Fitting a minibinder to a ubiquinol-cytochrome c chaperone domain

A protein surface that mixes oily and charged side chains sets a binder two tasks at once. It has to shield the nonpolar groups from water, and it has to leave each charge either wet or suitably paired. The target here, a ubiquinol-cytochrome c chaperone domain-containing protein from Hyphomicrobiales, presents such a site: a mostly helical face where aromatic rings lie among acidic and basic residues.

The target sequence: MIFNLFRKPAVAPDAIDQAYRSIVAQSRQVRFYADWGVADTVTGRFDMVSLHLALYLRRLKNEPTARDFTQALVEHFFRDMDRSVRELGVTDLGVPKKVKTMGNVFYGLVAALDPALDSGDAADIESVLVRNVYGQAHPGAAQLAAYLIGESARLAALPVSELLPAAGVAA

The starting design, a 66-residue minibinder with three helices: MKLTKEDKEELKDAAYRLFLKFRDSGYTPEEALDLAFKLVVVVDRSDDVEEVEEMVEKLVEILESR

This is the structural model for those sequences.
């Protein structure tokens, strides 16, 4: 049992880091903050990474060949949360609690977003964004919801081989 | 018998894998995070291999008792 917990994923570390950085870069588009009103703070940037990662996990959830990749992405996400909390000056003893809280926020967002996307109703997605990102009614919620619908559809249209680590792009 | 910094990072990765195993067993994400982060806390607080092994064994027992 213990030995299984110490076995590393089959996916190369550099490939995971590259895929994760691509997700983060996508989450940093200026329009989310400047035009659509997501707060350009640690919390708002965390929310945008969380939304994009949630779309990736949604796309890959029924793909057995992506299991190691999605597990590695989630591990990388937790390491990124830990590093960010430490850079804010949180003491070593407080870091696990803050990271666990951020993890709960992330999975709460996933639990709300997935059914909203399944419904096909933009209003359901707007409600999720108002509650979880904006904190109040905001005109940017409709714009971000439309973006997430389009991005979800884009990922659904791509073959799994294009979503896995850039190993398919060894060019 | 002491854990290195590299050992601790590997054990945290193992805790995140354990989180996924709890979810696969039917625990909610919140329950699975509560359980997995018991290991993260011990790893951050202690260099003692035996203390960490005790926590892993306890969590594995919980996982297998479901």
């Amino acid at each position: 049992m213990i030995f299984n917990l110490f076995r590393k994923p089959a996916v190369a570390p550099d490939a995971i880091d590259q895929a994760y950085r691509s997700i983060v870069a996508q989450s940093r588009q200026v329009r989310f903050y400047a035009d659509w009103g997501v707060a350009d703070t640690v919390t708002g940037r965390f929310d945008m990474v969380s939304l994009h990662l949630a779309l990736y996990l949604r796309r890959l959830k029924n793909e057995p060949t992506a299991r190691d990749f999605t597990q590695a992405l989630v591990e990388h996400f937790f390491r990124d949360m830990d590093r960010s909390v430490r850079e804010l000056g949180v003491t070593d003893l407080g870091v696990p609690k803050k990271v666990k809280t951020m993890g709960n926020v992330f999975y709460g967002l996933v639990a709300a977003l997935d059914p909203a996307l399944d419904s096909g109703d933009a209003a359901d997605i707007e409600s999720v964004l108002v509650r979880n990102v904006y904190g109040q009614a905001h005109p940017g919620a409709a714009q971000l919801a439309a973006y997430l619908i389009g991005e979800s559809a884009r990922l659904a249209a791509l073959p799994v081989s294009e979503l896995l680590p850039a190993a398919g792009v060894a060019a | 018998m002491k854990l290195t910094k590299e050992d601790k990072e590997e054990l945290k990765d193992a805790a995140y894998r354990l989180f996924l195993k709890f979810r696969d067993s039917g625990y909610t994400p919140e329950e699975a995070l509560d359980l997995a982060f018991k290991l993260v806390v011990v790893v951050d607080r202690s260099d003692d291999v035996e203390e960490v092994e005790e926590m892993v064994e306890k969590l594995v027992e919980i996982l297998e008792s479901r």

Nothing here is measured in a lab: both the structures and the effect of each mutation are computational predictions. Each candidate carries a mutation in the binder and is compared with the parent sequence, meaning the best design up to that point.

1. Asp44Tyr, on helix 2, ranks far worse than the starting design. The original aspartate forms a salt bridge with the target's Arg86 and rests against its Pro96. Tyrosine removes the charge and adds bulk, a trade this sequence apparently cannot absorb, although the candidate is not placed reliably enough to show why. The parent sequence stays as it is.

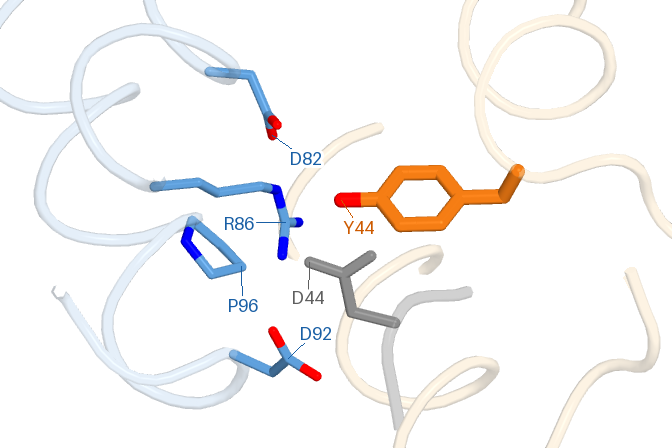
Asp44Tyr laid onto the earlier design's pose, with the old side chain in gray, the new one in orange and target residues Asp82, Arg86, Asp92 and Pro96 in blue. The close-ups each come from a single predicted structure, whose polar contacts are dashed; the description keeps to bonds found in a majority of the models.

2. Leu33Ile is predicted to impair binding severely and is dropped. From helix 2, the leucine nestles against the target's Phe78, Gly103 and Asn104, whereas isoleucine yields no dependable model of the complex. The two residues are equally large and similarly oily, which points to shape as the cause. Isoleucine branches next to the backbone and may fit poorly where a glycine lets the target helix come close.

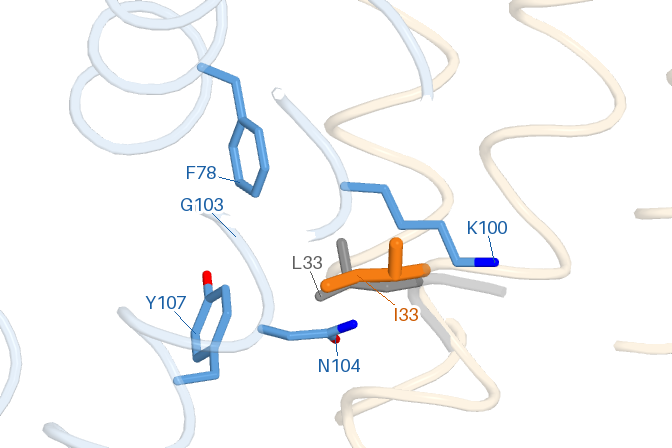
Leu33Ile with target residues Phe78, Lys100, Gly103, Asn104 and Tyr107.

3. Leu20Phe, on helix 1, is predicted to bind much more tightly. Leucine reaches only the target's Gln71, while phenylalanine keeps that contact and extends to Val74 and Glu75 on the same target helix. A broad, flat ring probably covers this stretch better, lying against both the valine and the carbon portions of its polar neighbors. This candidate becomes the parent sequence.

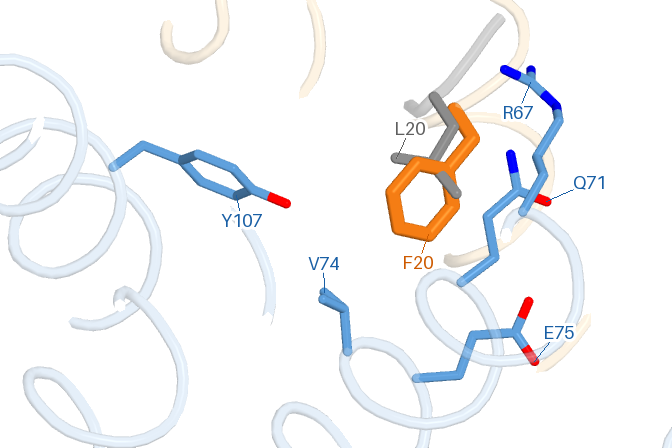
Leu20Phe with target residues Arg67, Gln71, Val74, Glu75 and Tyr107.

4. Asp44Phe ranks far below the new parent and is set aside. The aspartate sits near a like charge, the target's Asp82, but it also pairs with the target's Arg86 and touches Pro96. Phenylalanine leaves the binding arrangement uncertain. A plausible reading is that a purely nonpolar ring gives up the salt bridge and offers these charged neighbors no polar partner in return.

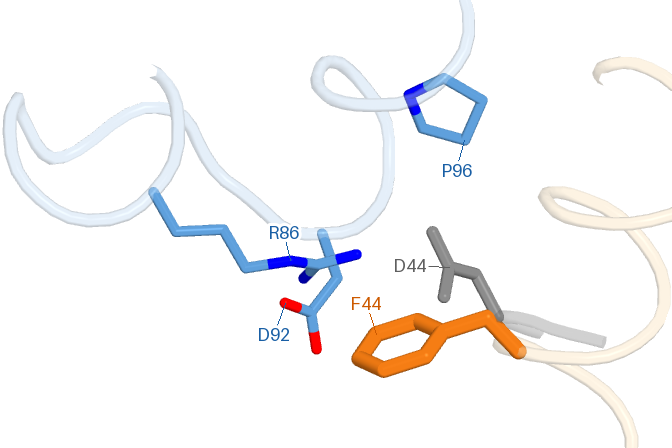
Asp44Phe laid onto the earlier design's pose, with target residues Arg86, Asp92 and Pro96.

5. Asp13Glu leaves the ranking essentially unchanged. Either acid at this helix 1 position lies against the target's Arg79 and forms a salt bridge with it, so the pairing seems to accept an extra carbon. Nearby, the binder's Leu11 and Leu18 gain contacts with the target's Phe6 and Leu5, respectively. The binder's Arg17 moves its hydrogen bond from the backbone of Phe6 to that of Leu5 and loses touch with the target's Glu75. The reshuffle brings no net benefit, and Asp13 stays.

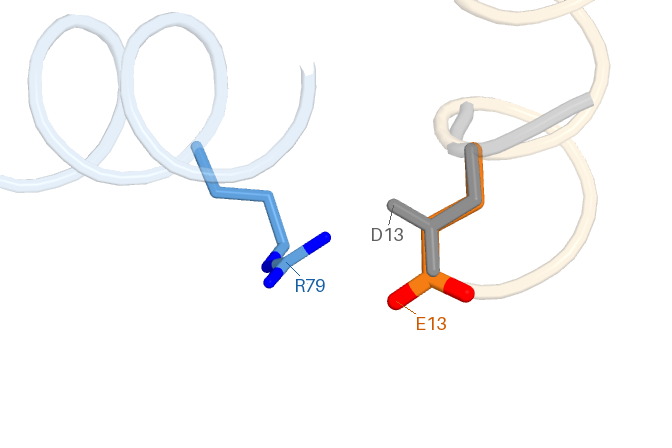
Asp13Glu with target residue Arg79.

6. Phe19Trp is predicted to be highly damaging. In the parent, this helix 1 phenylalanine leans on the target's Tyr107, but with tryptophan no trustworthy pose emerges. Both side chains are aromatic, so the likely difficulty is fitting the larger double ring into the same space. Phenylalanine is retained.

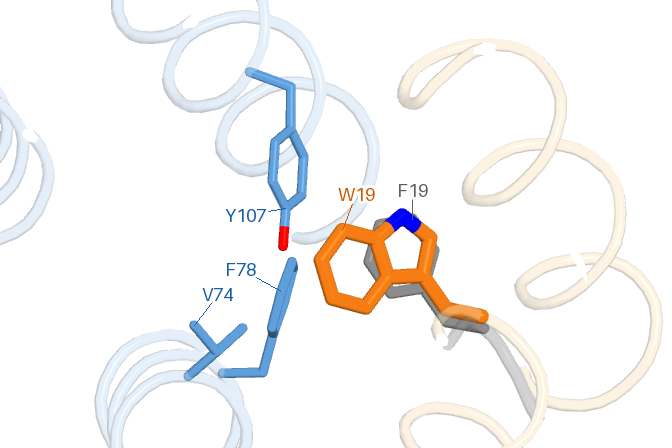
Phe19Trp with target residues Val74, Phe78 and Tyr107.

7. With Phe37Asp, the design is predicted to bind far more weakly, so the parent stands. The phenylalanine projects from helix 2 into a patch formed by the target's Phe78, Pro96, Val99 and Lys100. The aspartate version cannot be positioned with confidence. Presumably a short, charged side chain leaves this largely nonpolar patch unfilled and is costly to strip of water.

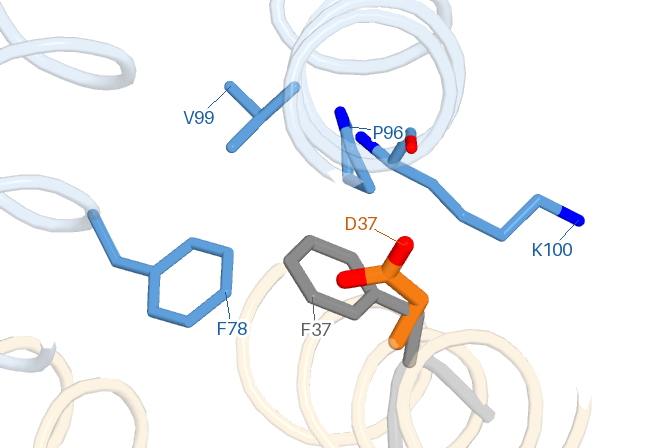
Phe37Asp laid onto the earlier design's pose, with target residues Phe78, Pro96, Val99 and Lys100.

8. Val41Glu ranks better and is carried forward. Both valine and glutamate at this helix 2 position touch the target's Pro96, and no new salt bridge appears. Elsewhere, the binder's Arg17 loses its contact with the target's Glu75. These contacts do not explain the gain. The parent sequence now carries Leu20Phe+Val41Glu.

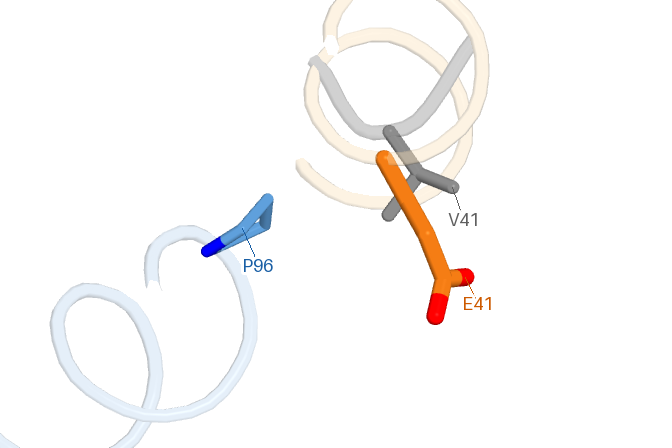
Val41Glu with target residue Pro96.

9. Phe37Glu ranks far worse and is not kept. The ring that meets the target's Phe78, Pro96, Val99 and Lys100 is again replaced by an acid, and again the complex has no reliable arrangement. Glutamate reaches farther than aspartate yet also fares badly, which suggests that the patch needs nonpolar bulk despite the lysine beside it.

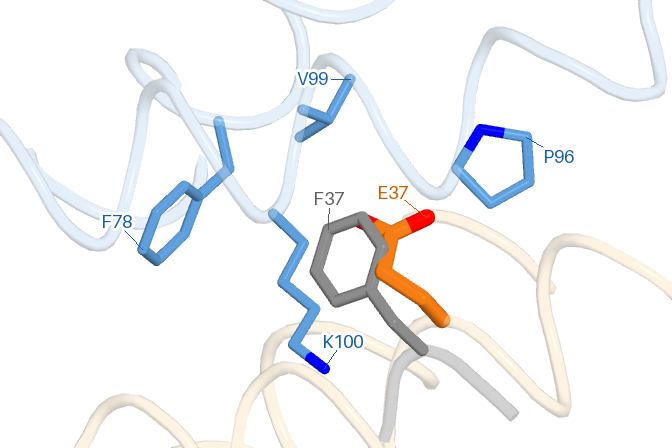
Phe37Glu with target residues Phe78, Pro96, Val99 and Lys100.

10. Glu30Lys is predicted to be tolerated, with no real gain or loss. Glutamate and lysine alike only graze the target's Asn104 from helix 2. Indifference to a full charge reversal suggests that this position lies at the rim of the interface and contributes little. The parent keeps its glutamate.

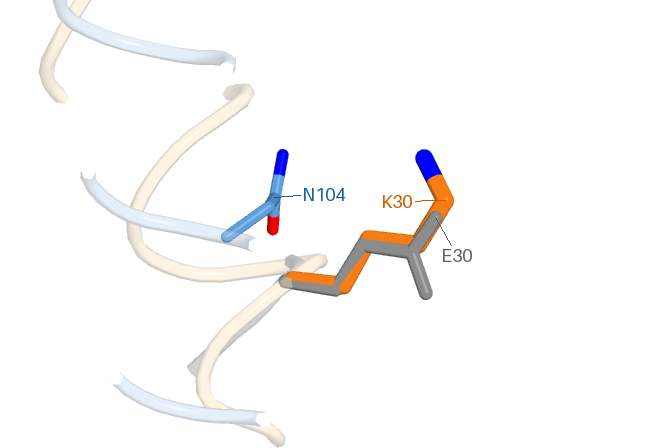
Glu30Lys with target residue Asn104.

11. Val60Trp, on helix 3, ranks level with the parent and is not adopted. Valine makes only glancing contact with the target's Ile2, and tryptophan finds no consistent partner on the target. Extra hydrophobic surface seems to add nothing when it has nowhere to settle.

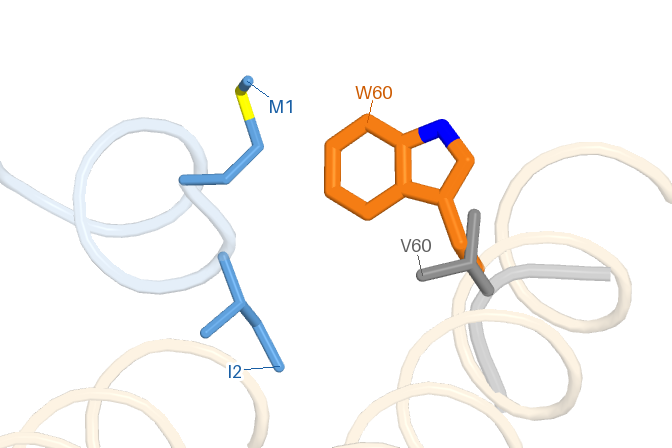
Val60Trp with target residues Met1 and Ile2.

12. Leu33Tyr is predicted to weaken binding sharply. The leucine's fit against the target's Phe78, Gly103 and Asn104 gives way to an unresolved binding mode. Tyrosine is longer, stiffer and polar at its tip, and probably cannot be accommodated. Together with the isoleucine result, this suggests a space closely matched to leucine, which remains in place.

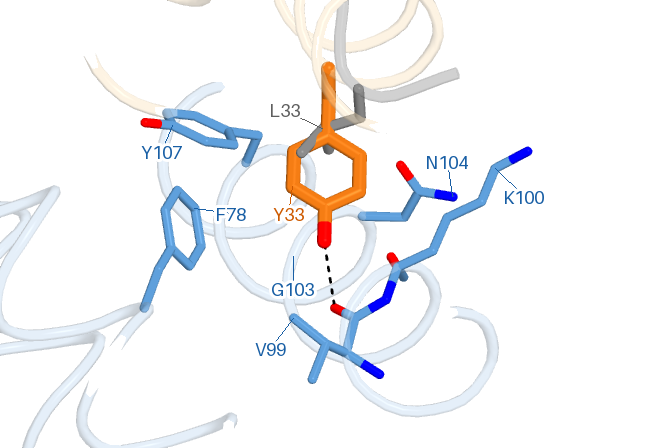
Leu33Tyr with target residues Phe78, Val99, Lys100, Gly103, Asn104 and Tyr107.

13. Asp44Leu ranks far worse and is discarded. In the current parent, aspartate bridges to the target's Arg86 and touches its Asp92 and Pro96, while still lying near its Asp82. Leucine keeps only the Pro96 contact. Relief from the like charge, even with a new hydrogen bond from the binder's Arg17 to the backbone of the target's Arg7, apparently cannot offset the loss of a polar partner for this charged cluster.

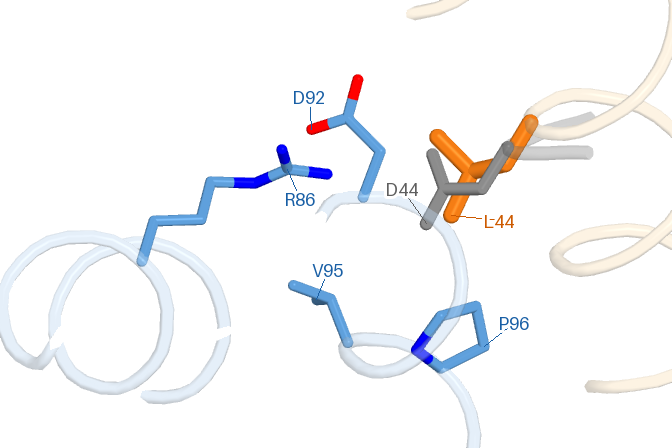
Asp44Leu with target residues Arg86, Asp92, Val95 and Pro96.

14. Asp24Glu makes no appreciable difference to predicted binding. The salt bridge from helix 1 to the target's Arg67 forms with either acid. As at binder position 13, a long, flexible arginine can probably adjust to the change in reach. The parent sequence is unchanged.

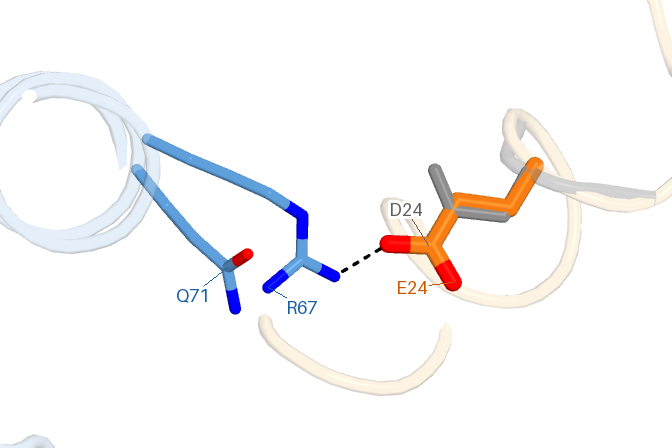
Asp24Glu with target residues Arg67 and Gln71.

15. Asp44Tyr, now made in the Leu20Phe+Val41Glu parent, is predicted to improve binding and joins the parent sequence. The salt bridge to the target's Arg86 is lost, but the ring lies against that arginine, keeps contact with the target's Asp92 and Pro96, and adds its Val95. Tyrosine also hydrogen bonds to the target's Asp82, previously an awkward like charge, and the binder's Lys12 comes to rest against that same residue. A ring with a polar tip may thus supply what leucine and phenylalanine lack, although phenylalanine was tried in an earlier parent. The identical mutation ranks far worse in the first candidate, so its value depends on the surrounding sequence. These comparisons do not reveal whether Phe20, Glu41 or both make the difference in the binder.

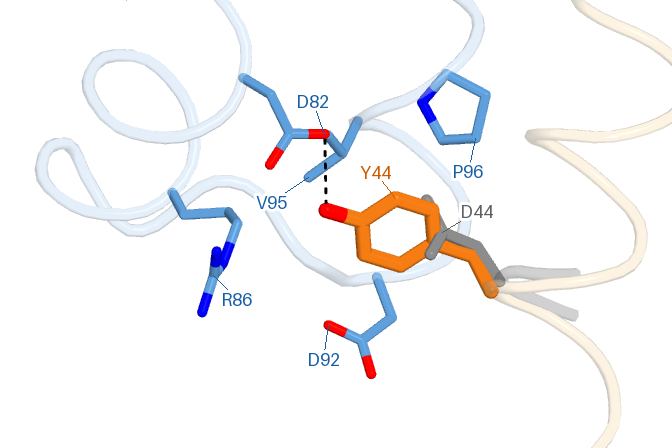
Asp44Tyr with target residues Asp82, Arg86, Asp92, Val95 and Pro96.

16. Leu11Trp ranks about the same as the updated parent. Leucine on helix 1 touches the target's Phe3, whereas tryptophan touches its Met1. One nonpolar contact near the target's N-terminus replaces another in what looks like an even exchange, and leucine stays.

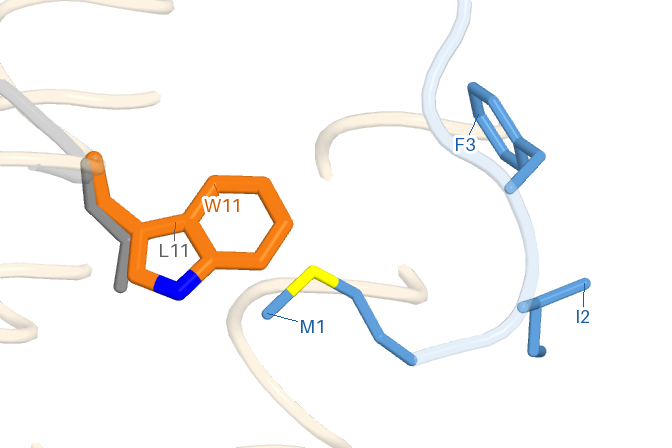
Leu11Trp with target residues Met1, Ile2 and Phe3.

17. Glu53Asn is predicted to be neutral and is not carried forward. The glutamate on helix 3 lies against the target's Ile2, while the shorter asparagine makes no lasting contact with the target. Since losing it costs nothing evident, that contact is probably a minor one.

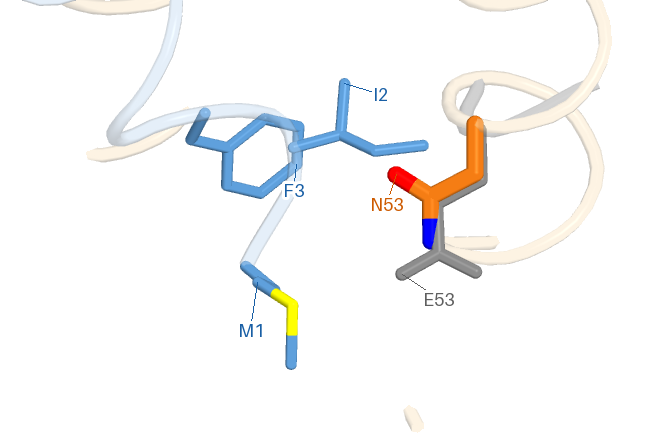
Glu53Asn with target residues Met1, Ile2 and Phe3.

18. Phe20His ranks on a par with the parent. Histidine preserves the contacts with the target's Gln71, Val74 and Glu75 and adds a hydrogen bond to Glu75. This supports the idea that a flat ring is what suits the position, with the new bond perhaps balancing histidine's less oily surface. The parent keeps phenylalanine.

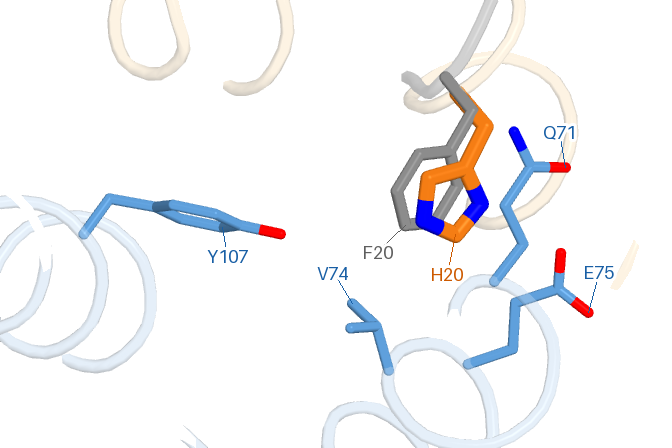
Phe20His with target residues Gln71, Val74, Glu75 and Tyr107.

The best design overall is Leu20Phe+Val41Glu+Asp44Tyr, from candidate 15. It ranks far better than the start, and its interface is predicted with confidence.

Its sequence: MKLTKEDKEELKDAAYRLFFKFRDSGYTPEEALDLAFKLVEVVYRSDDVEEVEEMVEKLVEILESR

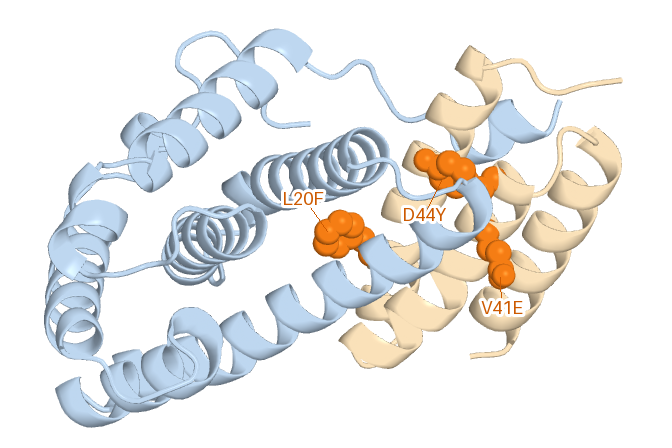
The whole final complex, with the target in pale blue, the binder in pale orange and the side chains changed by Leu20Phe+Val41Glu+Asp44Tyr as orange spheres.

For this target, the predictions favor a closely fitted nonpolar core on binder helices 1 and 2. The binder's Phe19, Leu33 and Phe37 gather around the target's Phe78 and cover the helix running from its Pro96 to Tyr107. Binder position 20 does best with a flat ring, either phenylalanine or histidine, across the target's Gln71, Val74 and Glu75. Position 41 favors glutamate over valine, for reasons that remain unclear. With Phe20 and Glu41 in the binder, position 44 favors tyrosine, which combines broad packing with a hydrogen bond to the target's Asp82.

Around that core, acids of either length at binder positions 13 and 24 pair with the target's Arg79 and Arg67. The final model also pairs the binder's Lys12 and Asp34 with the target's Asp82 and Lys100, though no candidate mutates those positions. The changes tried at binder positions 11, 30, 53 and 60 matter little. What the predictions warn against is a larger ring at 19, a differently branched or bulkier residue at 33, an acid at 37 and a purely nonpolar side chain at 44.